The starting design is a nanobody of 116 residues, set against a largely helical site on a Schistosoma TATA-binding protein interacting (TIP20) domain-containing protein, of which the sequence here may be a single domain.

Target: MFEKCSFHTHEASVPTLLLKALLIQLSYDPNYLRRMICLASLHQLGEAQSCRSELLQKHLLPTIVQLGQDPVPNVRFKVGQILGKIGHLLDASTLQTFVKPTLEKLGSDTDPDVVYYAKESSELLHLSGR

Starting nanobody: EVQLVESGGGLVQAGGSLRLFCAASGFTDGYYYDAWLRQAPGKRREWVALIDEDGDTLYADSVKDRFTISRDNAKNTVSLQMNSLKPEDTAIYFCARRVIRRPMLWGQGTQVTVSS

Predicted structure:
């Protein structure tokens, strides 16, 4: 069974100024639990987007990918999970250019949970380069 | 590698003005938006002002109508004009640039101290 993306011609393509400000505030909060809240919010908002949403691909995904370099492994493995869950909404160029390298780096992480979820998501999205 | 460097911080009396500058060390390709944040002693870092890709601006309520963020794309700088300064504006001020495809860029911070 093929999973199909749907398109919405009237969907918002850019974040509000307030969303931009909140993303920059929360993604750098010194408390990792608040950075986890940022990721949870990005995940929910991302899953609500239509296929190839400009908001998701250009504006939400960069923060998600950035948090894959977080010093706390809980944040990093959550990034790996989220990329697997939202990857079906992304176009092929975005998957190859941004998601695949991120999952590859996470797949070489020192934390075994980070490695596990990165490899699971790579397989789910067919990004394992064999 | 692009780095952000803040300047213009210092000591100023209440009611005074100060202008902060943030210079990027190289050209940033692609879409980005810039922000100023501040961290007062014993408080968490908070967002202060933002200028987006189109030049639209947003300010925290505590600084609205007193601070102005602006960008000079030719000089690759972002500035924060701070007027009518209050002692509660005392903080370390950081600039940040959010770039698609790159880690967020941060400056080292510049101290602003407003005496009563």
């Amino acid at each position: 069974m093929f999973e199909k993306c749907s398109f919405h011609t009237h969907e918002a393509s850019v974040p509000t100024l307030l969303l931009k400000a909140l993303l920059i505030q929360l993604s750098y909060d010194p408390n990792y639990l608040r950075r986890m809240i940022c990721l949870a919010s990005l995940h929910q908002l991302g899953e609500a987007q239509s296929c190839r949403s400009e908001l998701l691909q250009k504006h939400l995904l960069p923060t998600i990918v950035q948090l894959g370099q977080d010093p706390v492994p809980n944040v990093r493995f959550k990034v790996g999970q989220i990329l697997g869950k939202i990857g079906h909404l992304l176009d092929a160029s975005t998957l190859q250019t941004f998601v695949k390298p991120t999952l590859e780096k996470l797949g070489s992480d020192t934390d075994p949970d980070v490695v596990y979820y990165a490899k699971e998501s790579s397989e789910l999205l067919h990004l394992s380069g064999r | 590698e692009v780095q952000l460097v803040e300047s213009g911080g210092g000591l100023v009396q209440a009611g005074g003005s100060l202008r902060l500058f943030c210079a990027a060390s190289g050209f940033t390709d692609g879409y980005y938006y810039d922000a100023w944040l501040r961290q007062a002693p014993g408080k968490r870092r908070e967002w202060v002002a933002l200028i987006d890709e189109d030049g639209d601006t947003l300010y925290a309520d505590s600084v609205k109508d007193r601070f102005t963020i602006s960008r000079d794309n030719a000089k690759n700088t972002v500035s924060l004009q701070m007027n009518s300064l209050k002692p509660e504006d005392t903080a370390i001020y950081f600039c940040a640039r959010r770039v698609i495809r790159r880690p967020m860029l941060w400056g080292q911070g510049t101290q602003v101290t407003v005496s009563s």

The structures are models, and every effect on binding is a prediction drawn from them, with nothing measured. Numbering runs sequentially along each chain and follows no antibody scheme. Residues belong to the binder unless assigned to the target.

The binder uses both loops and framework. In CDR2, L50, D52, D56 and L58 gather around target L17, K20 and A21, while D52 and E53 form salt bridges to target K20, which also meets Y33 of CDR1. Framework W47 and W106 lie against target Q25 and Y28, respectively, and R44 sits near the like-charged target R34. In CDR3, R98 hydrogen-bonds to target T63, I100 meets target K58, R101 meets target F98, and M104 covers target I24 and Y28. Each step is compared with the parent sequence, the best design up to that point.

The binder is first altered by D34A/V99L/I100P/M104V, and its predicted grip is thereby greatly tightened. Positions 34 and 99 make no lasting contact before or after, and P100 gives up the contact with target K58. V104 keeps methionine's place against target I24 and Y28 and the backbone hydrogen bond to Y28, losing the one to target Q66. Framework L37 now reaches target Q25. Proline and a branched valine may stiffen CDR3, but no single edit can be credited. All four are carried forward.

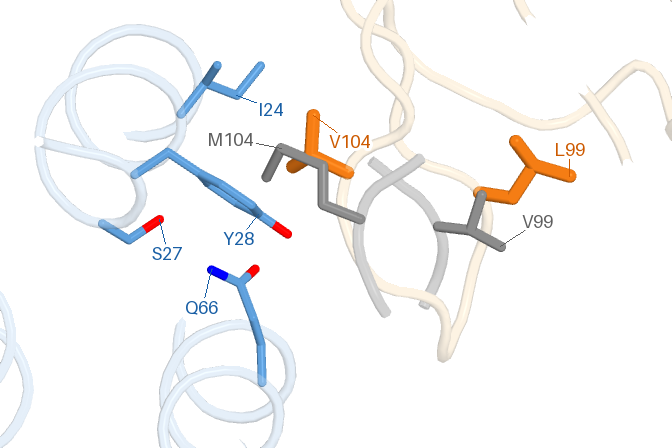
M104V and V99L near target I24, Y28 and Q66, with old side chains gray, new ones orange and target residues blue. The close-ups each come from a single predicted structure, whose polar contacts are dashed; a bond that most other predictions lack is treated as absent in the text.

For the R101Y/V104M variant, predicted affinity falls. Tyrosine retains the contact with target F98 and adds target Q57 and K58. Methionine still covers target I24 and Y28 but lacks the backbone bond to Y28, while L37 and D56 lose touch with target Q25 and L17, respectively. The ring's wider reach seems not to offset these losses, and the parent sequence stays.

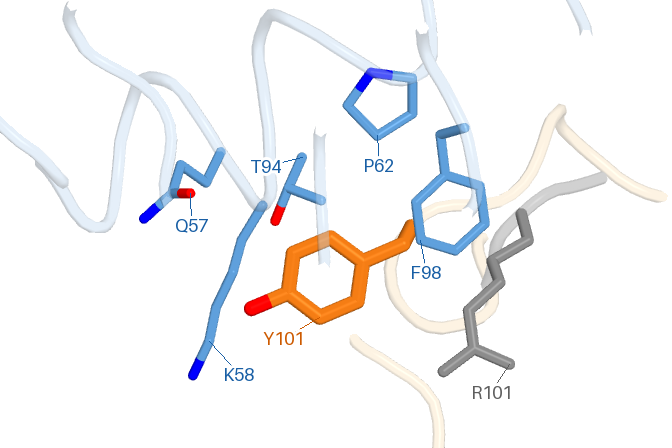
R101Y beside target Q57, K58 and F98.

On the next prediction, Y33L/D56R/L58V/P103W would make binding much weaker. In the parent sequence Y33 rests on target K20 and I24, D56 on target L17, and L58 on target L17 and L18, while P103 only grazes target Y28 and Q66. The variant cannot be placed reliably, so its contacts are unknown. Smaller side chains at 33 and 58, a reversed charge and a bulky indole are all possible causes.

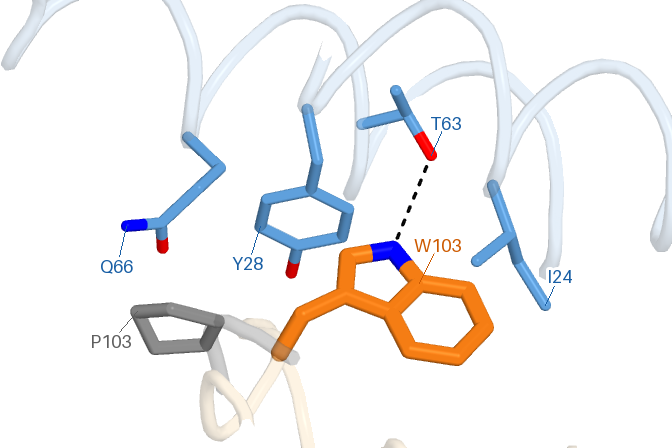
P103W among target I24, Y28, T63 and Q66.

Against the target, the R98K form is predicted to perform far worse than the parent sequence. R98, in CDR3, lies against target P62 and hydrogen-bonds to its backbone and to target T63 and Q66. Lysine trades all this for a bond to the backbone of target K58. Since the charge is unchanged, the site probably depends on arginine's long reach and flat guanidinium group, which can donate hydrogen bonds in several directions.

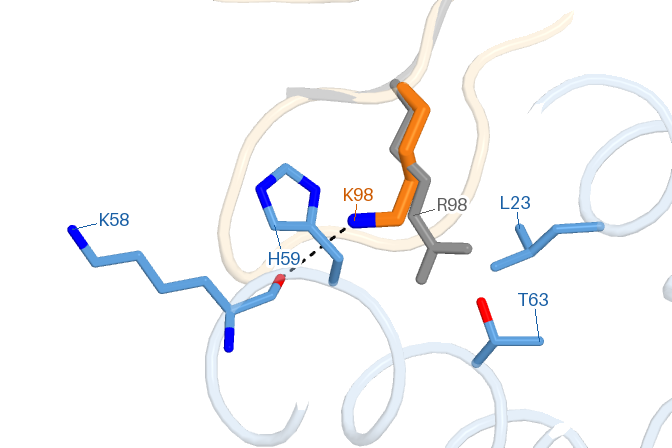
R98K near target K58, H59 and T63, with the old binder laid onto the new pose.

The modelled interface after Y33L/L50V/L58V/R98K is plausibly far less stable, and no dependable pose emerges. The first three edits shrink side chains that cover the target's surface from L17 to I24, L50 lying across target L17, K20 and A21. The lysine was already costly alone, so the result says little about the others.

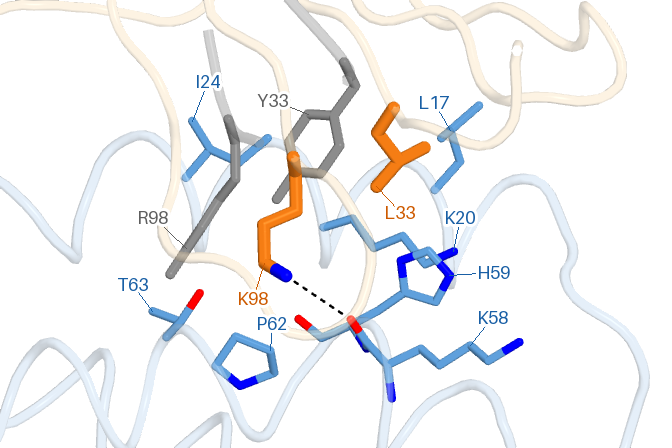
R98K and Y33L with target K20, I24, P62 and T63.

With R98N, the binder's computed grip is loosened. Asparagine abandons target P62, T63 and Q66 and bonds to target H59, backbone included. P100 also settles against target H59, and R101 gains contact and a backbone-to-backbone bond with target K58. These additions may explain why the penalty is milder than with lysine, though neither substitute reproduces the arginine's network.

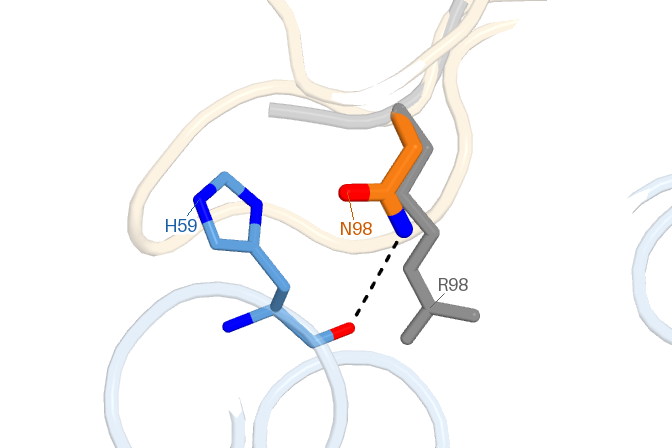
R98N beside target H59, with the old binder laid onto the new pose.

For Y33F/R98K, expected affinity falls steeply. Phenylalanine keeps target K20 and I24 and adds target L23 and H59, while lysine merely leans on target H59. Elsewhere A35 meets target I24, E53 bonds to target H59, and R101 bonds to the backbone of target K58. The new contacts apparently cannot replace the hydrogen bonds of R98.

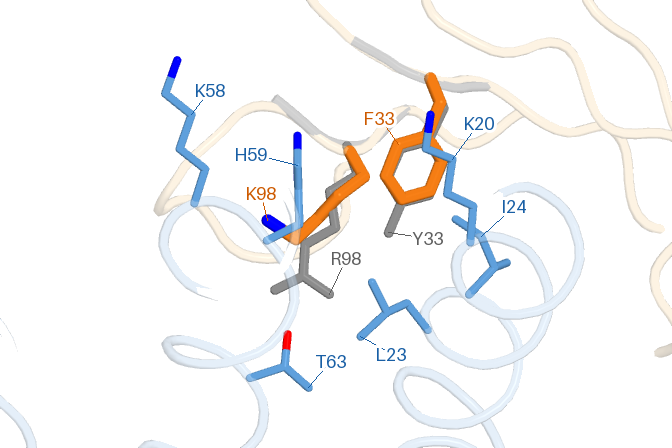
Y33F and R98K near target K20, L23, I24 and H59, with the old binder laid onto the new pose.

Y33F/L58F would, on this prediction, make binding much weaker. One edit removes the hydroxyl from the ring against target K20 and I24, and the other enlarges the side chain over target L17 and L18. Both look conservative, yet the variant has no trustworthy pose, leaving no contacts to explain the loss.

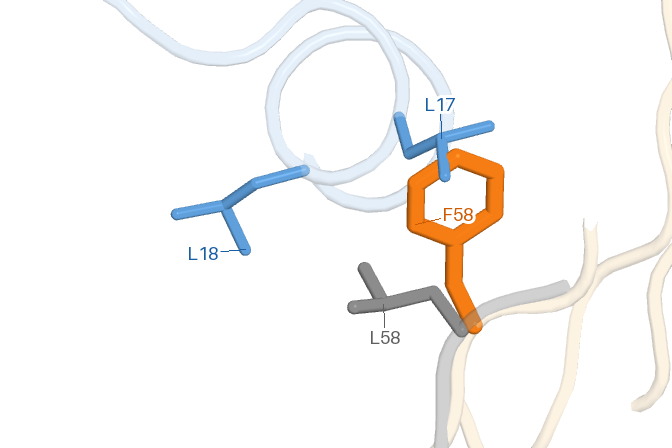
L58F by target L17 and L18, with the variant laid onto the earlier design's pose.

The G30D/L50I form is predicted to perform better than the parent sequence. Position 30, in CDR1, stays clear of the target. Isoleucine meets the same target residues as leucine, L17, K20 and A21, and D56 slips away from target L17. Branching nearer the backbone may fit this surface more closely, or aspartate may restrain CDR1, but the contacts do not decide the matter. Both edits join the parent sequence.

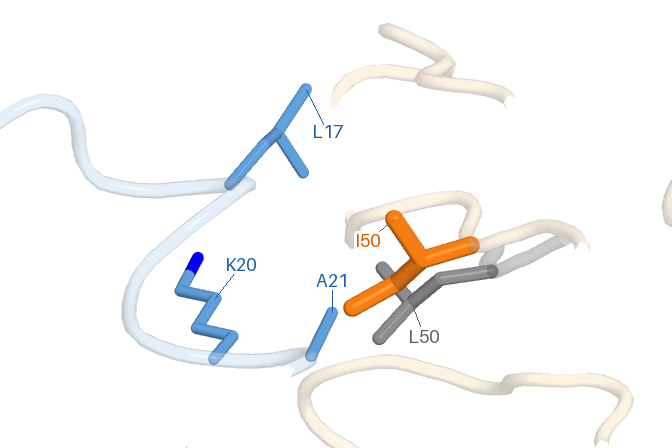
L50I against target L17, K20 and A21.

After Y33L/P103I, the predicted interface is plausibly much less stable. Y33 now reaches target H59 as well as K20 and I24, and leucine retains only the latter pair. Isoleucine presses on target Q66 where proline only brushed it. R101 also loses a hydrogen bond that it makes in this parent to target T97, suggesting a shift in CDR3.

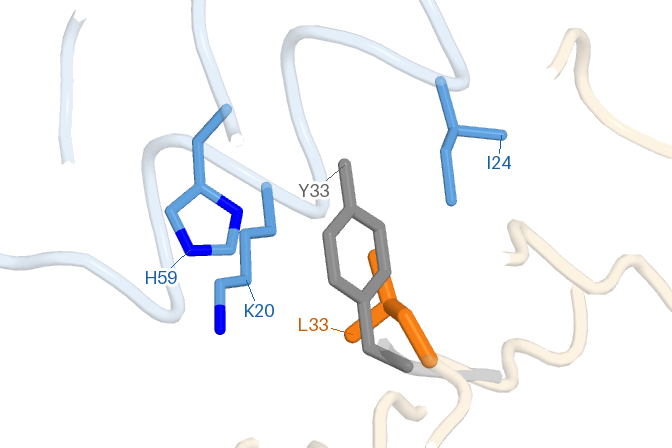
Y33L with target K20, I24 and H59.

Altered by P103G alone, the binder has a greatly loosened grip in the model. Proline skims target Y28 and Q66, and glycine skims target P62 and Q66, so little direct contact is at stake. Yet the bond from R101 to target T97 disappears again. Proline probably serves by restricting the backbone and holding its neighbors in position, as neither glycine nor isoleucine can.

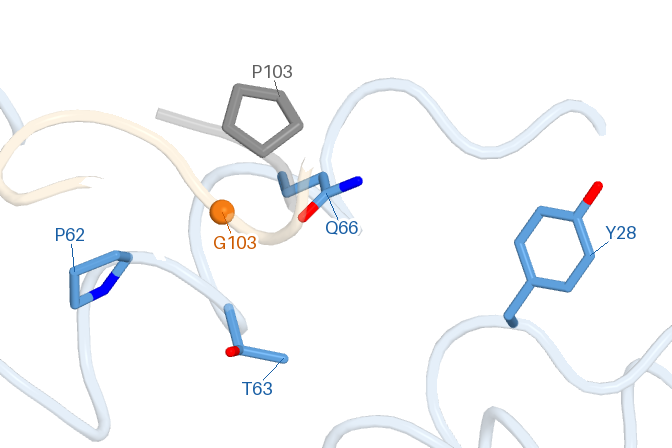
P103G near target Y28, P62 and Q66.

For the Y32E/I50L/D52I/R98I variant, computed affinity drops sharply, and the pose is unresolved. The edits remove the ring that lies against target K58 and H59, alter the side chains at 50 and 52 beside target L17, and replace the hydrogen-bond donor to target T63 with a hydrocarbon. The last fits the earlier sensitivity of position 98, although any of them may contribute.

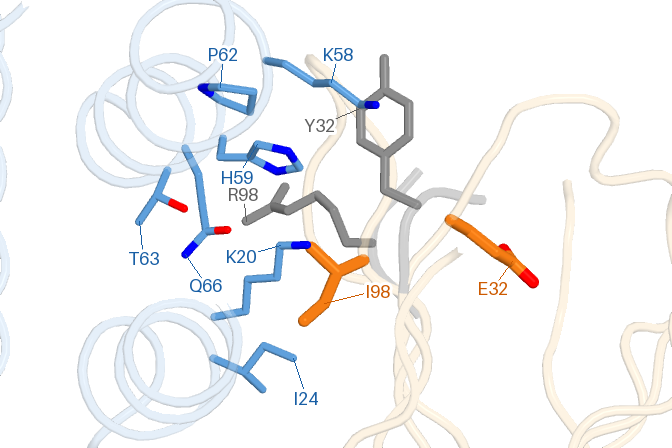
R98I and Y32E near target K58, H59 and T63, with the variant laid onto the earlier design's pose.

R102A, by prediction, would make binding weaker. The arginine has only a glancing contact with target P62, and alanine has no persistent contact. So small a difference hardly explains the result, which may reflect the charge or conformation of CDR3.

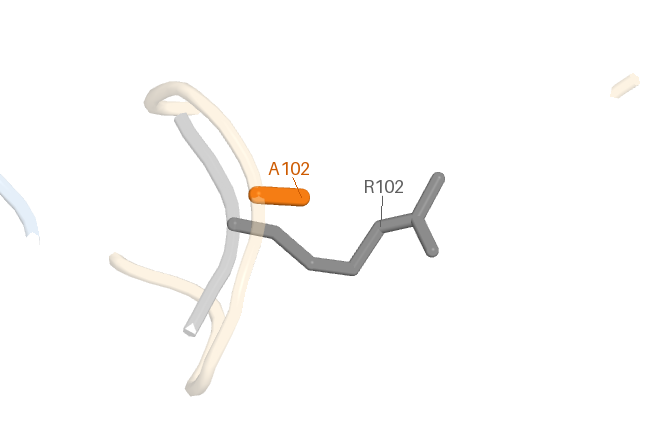
R102A, with no target residue close enough to be drawn.

Against the target, A35Y/R101N is expected to perform far worse than the parent sequence. R101 hydrogen-bonds to target T94 and T97 and lies against target F98, and the shorter asparagine keeps only the F98 contact. Tyrosine bears on target I24, which alanine scarcely reached, but Y33 loses that residue, L37 loses target Q25 and I50 loses target A21. The large ring may wedge the surfaces apart, adding to the loss of the threonine bonds.

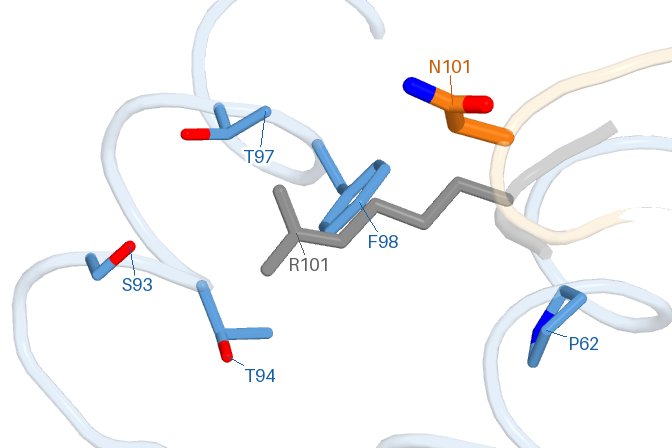
R101N beside target T94, T97 and F98.

The modelled interface after L58F is plausibly more stable. Phenylalanine covers the same target L17 and L18 as leucine did, and its broader face probably buries more of these nonpolar side chains. The earlier loss with Y33F/L58F thus casts suspicion on Y33F or on the combination, though the parent sequence was different then. L58F is carried forward.

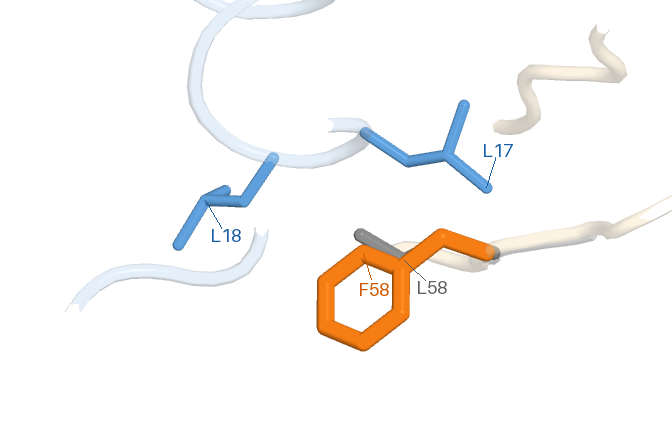
L58F over target L17 and L18.

When the binder is altered by I50L/R101I, its predicted grip is greatly loosened. Leucine preserves the contacts with target L17, K20 and A21. Isoleucine at 101 still touches target F98 but has no polar group for target T94 and T97. As with asparagine, contact with the ring alone seems insufficient, although the reversion at 50 may share the cost.

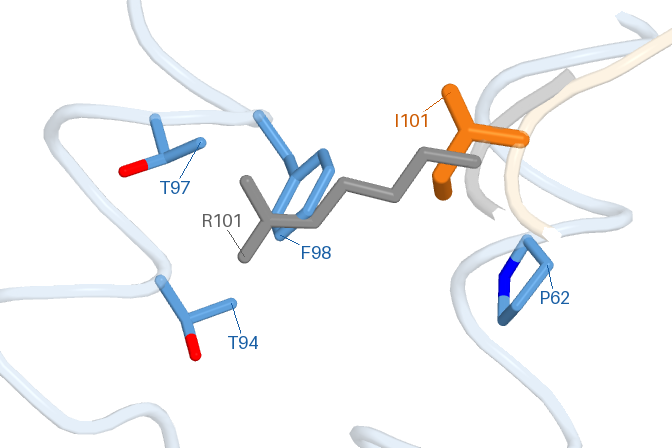
R101I beside target T94, T97 and F98.

For Y32W/D52E/P103L/V104I, predicted affinity falls a long way, and the binder finds no reliable placement. Every edit adds bulk: at 32 against target K58 and H59, at 52 against target L17, and at 103 and 104 beside target Y28. Crowding and the loss of proline's constraint are both reasonable explanations, and they cannot be separated.

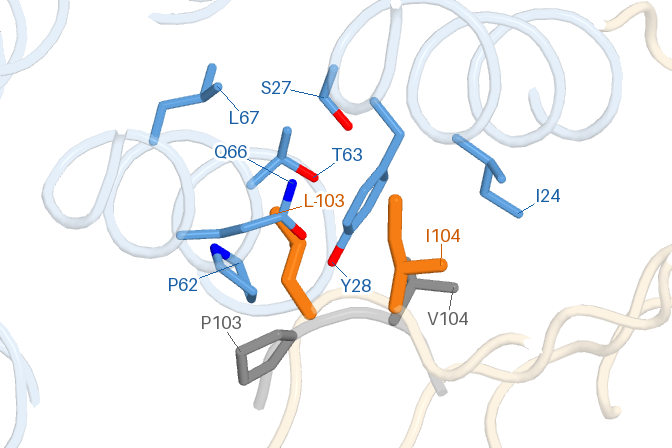
V104I and P103L near target I24, Y28 and Q66, with the variant laid onto the earlier design's pose.

On this prediction, Y32A/E53D would make binding much weaker. Alanine only brushes target K58, where tyrosine lay against both K58 and H59. E53 has no lasting contact in this parent, whereas D53 forms a salt bridge to target K58, but with the binder in a different pose. The ion pair appears to be a poor exchange for the ring and the original seating.

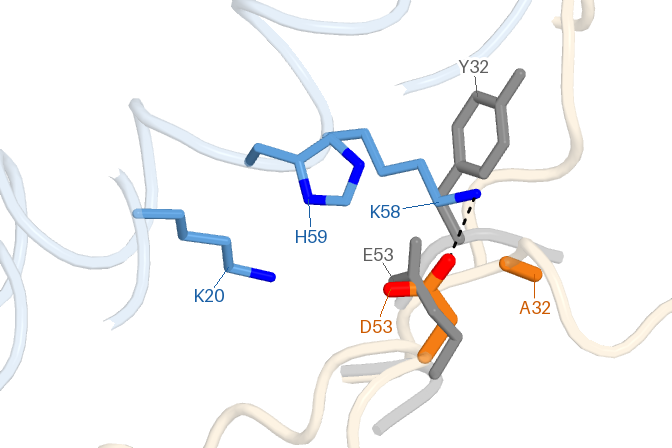
E53D and Y32A near target K20, K58 and H59, with the old binder laid onto the new pose.

The best design overall is G30D/D34A/L50I/L58F/V99L/I100P/M104V. Its interface is modelled with confidence, and it is predicted to bind far better than the starting design.

Final nanobody: EVQLVESGGGLVQAGGSLRLFCAASGFTDDYYYAAWLRQAPGKRREWVAIIDEDGDTFYADSVKDRFTISRDNAKNTVSLQMNSLKPEDTAIYFCARRLPRRPVLWGQGTQVTVSS

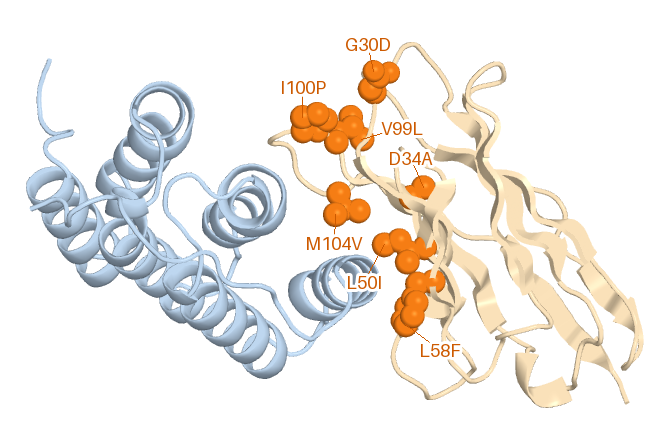
The whole final complex, with the target pale blue, the binder pale orange and side chains that differ from the start as orange spheres.

For this target, the predictions favor close nonpolar cover of its surface from L17 to Y28. Phenylalanine at 58 suits target L17 and L18, isoleucine at 50 spans target L17, K20 and A21, and valine at 104 meets target I24 and Y28, with framework L37, W47 and W106 completing the layer. Of these, only the phenylalanine has its benefit isolated. Tyrosines are favored at 32, against target K58 and H59, and at 33, against target K20 and I24, though both were changed only alongside other positions.

The polar part of the site favors long hydrogen-bond donors: arginine at 98 for target T63 and Q66, and probably arginine at 101 for target T94 and T97, next to target F98. P103 and R102 are worth keeping despite their slight contacts. The predictions argue against substituting even lysine at 98, making position 103 flexible, putting a large ring at 35, or accepting new contacts at the expense of the arginines' hydrogen bonds.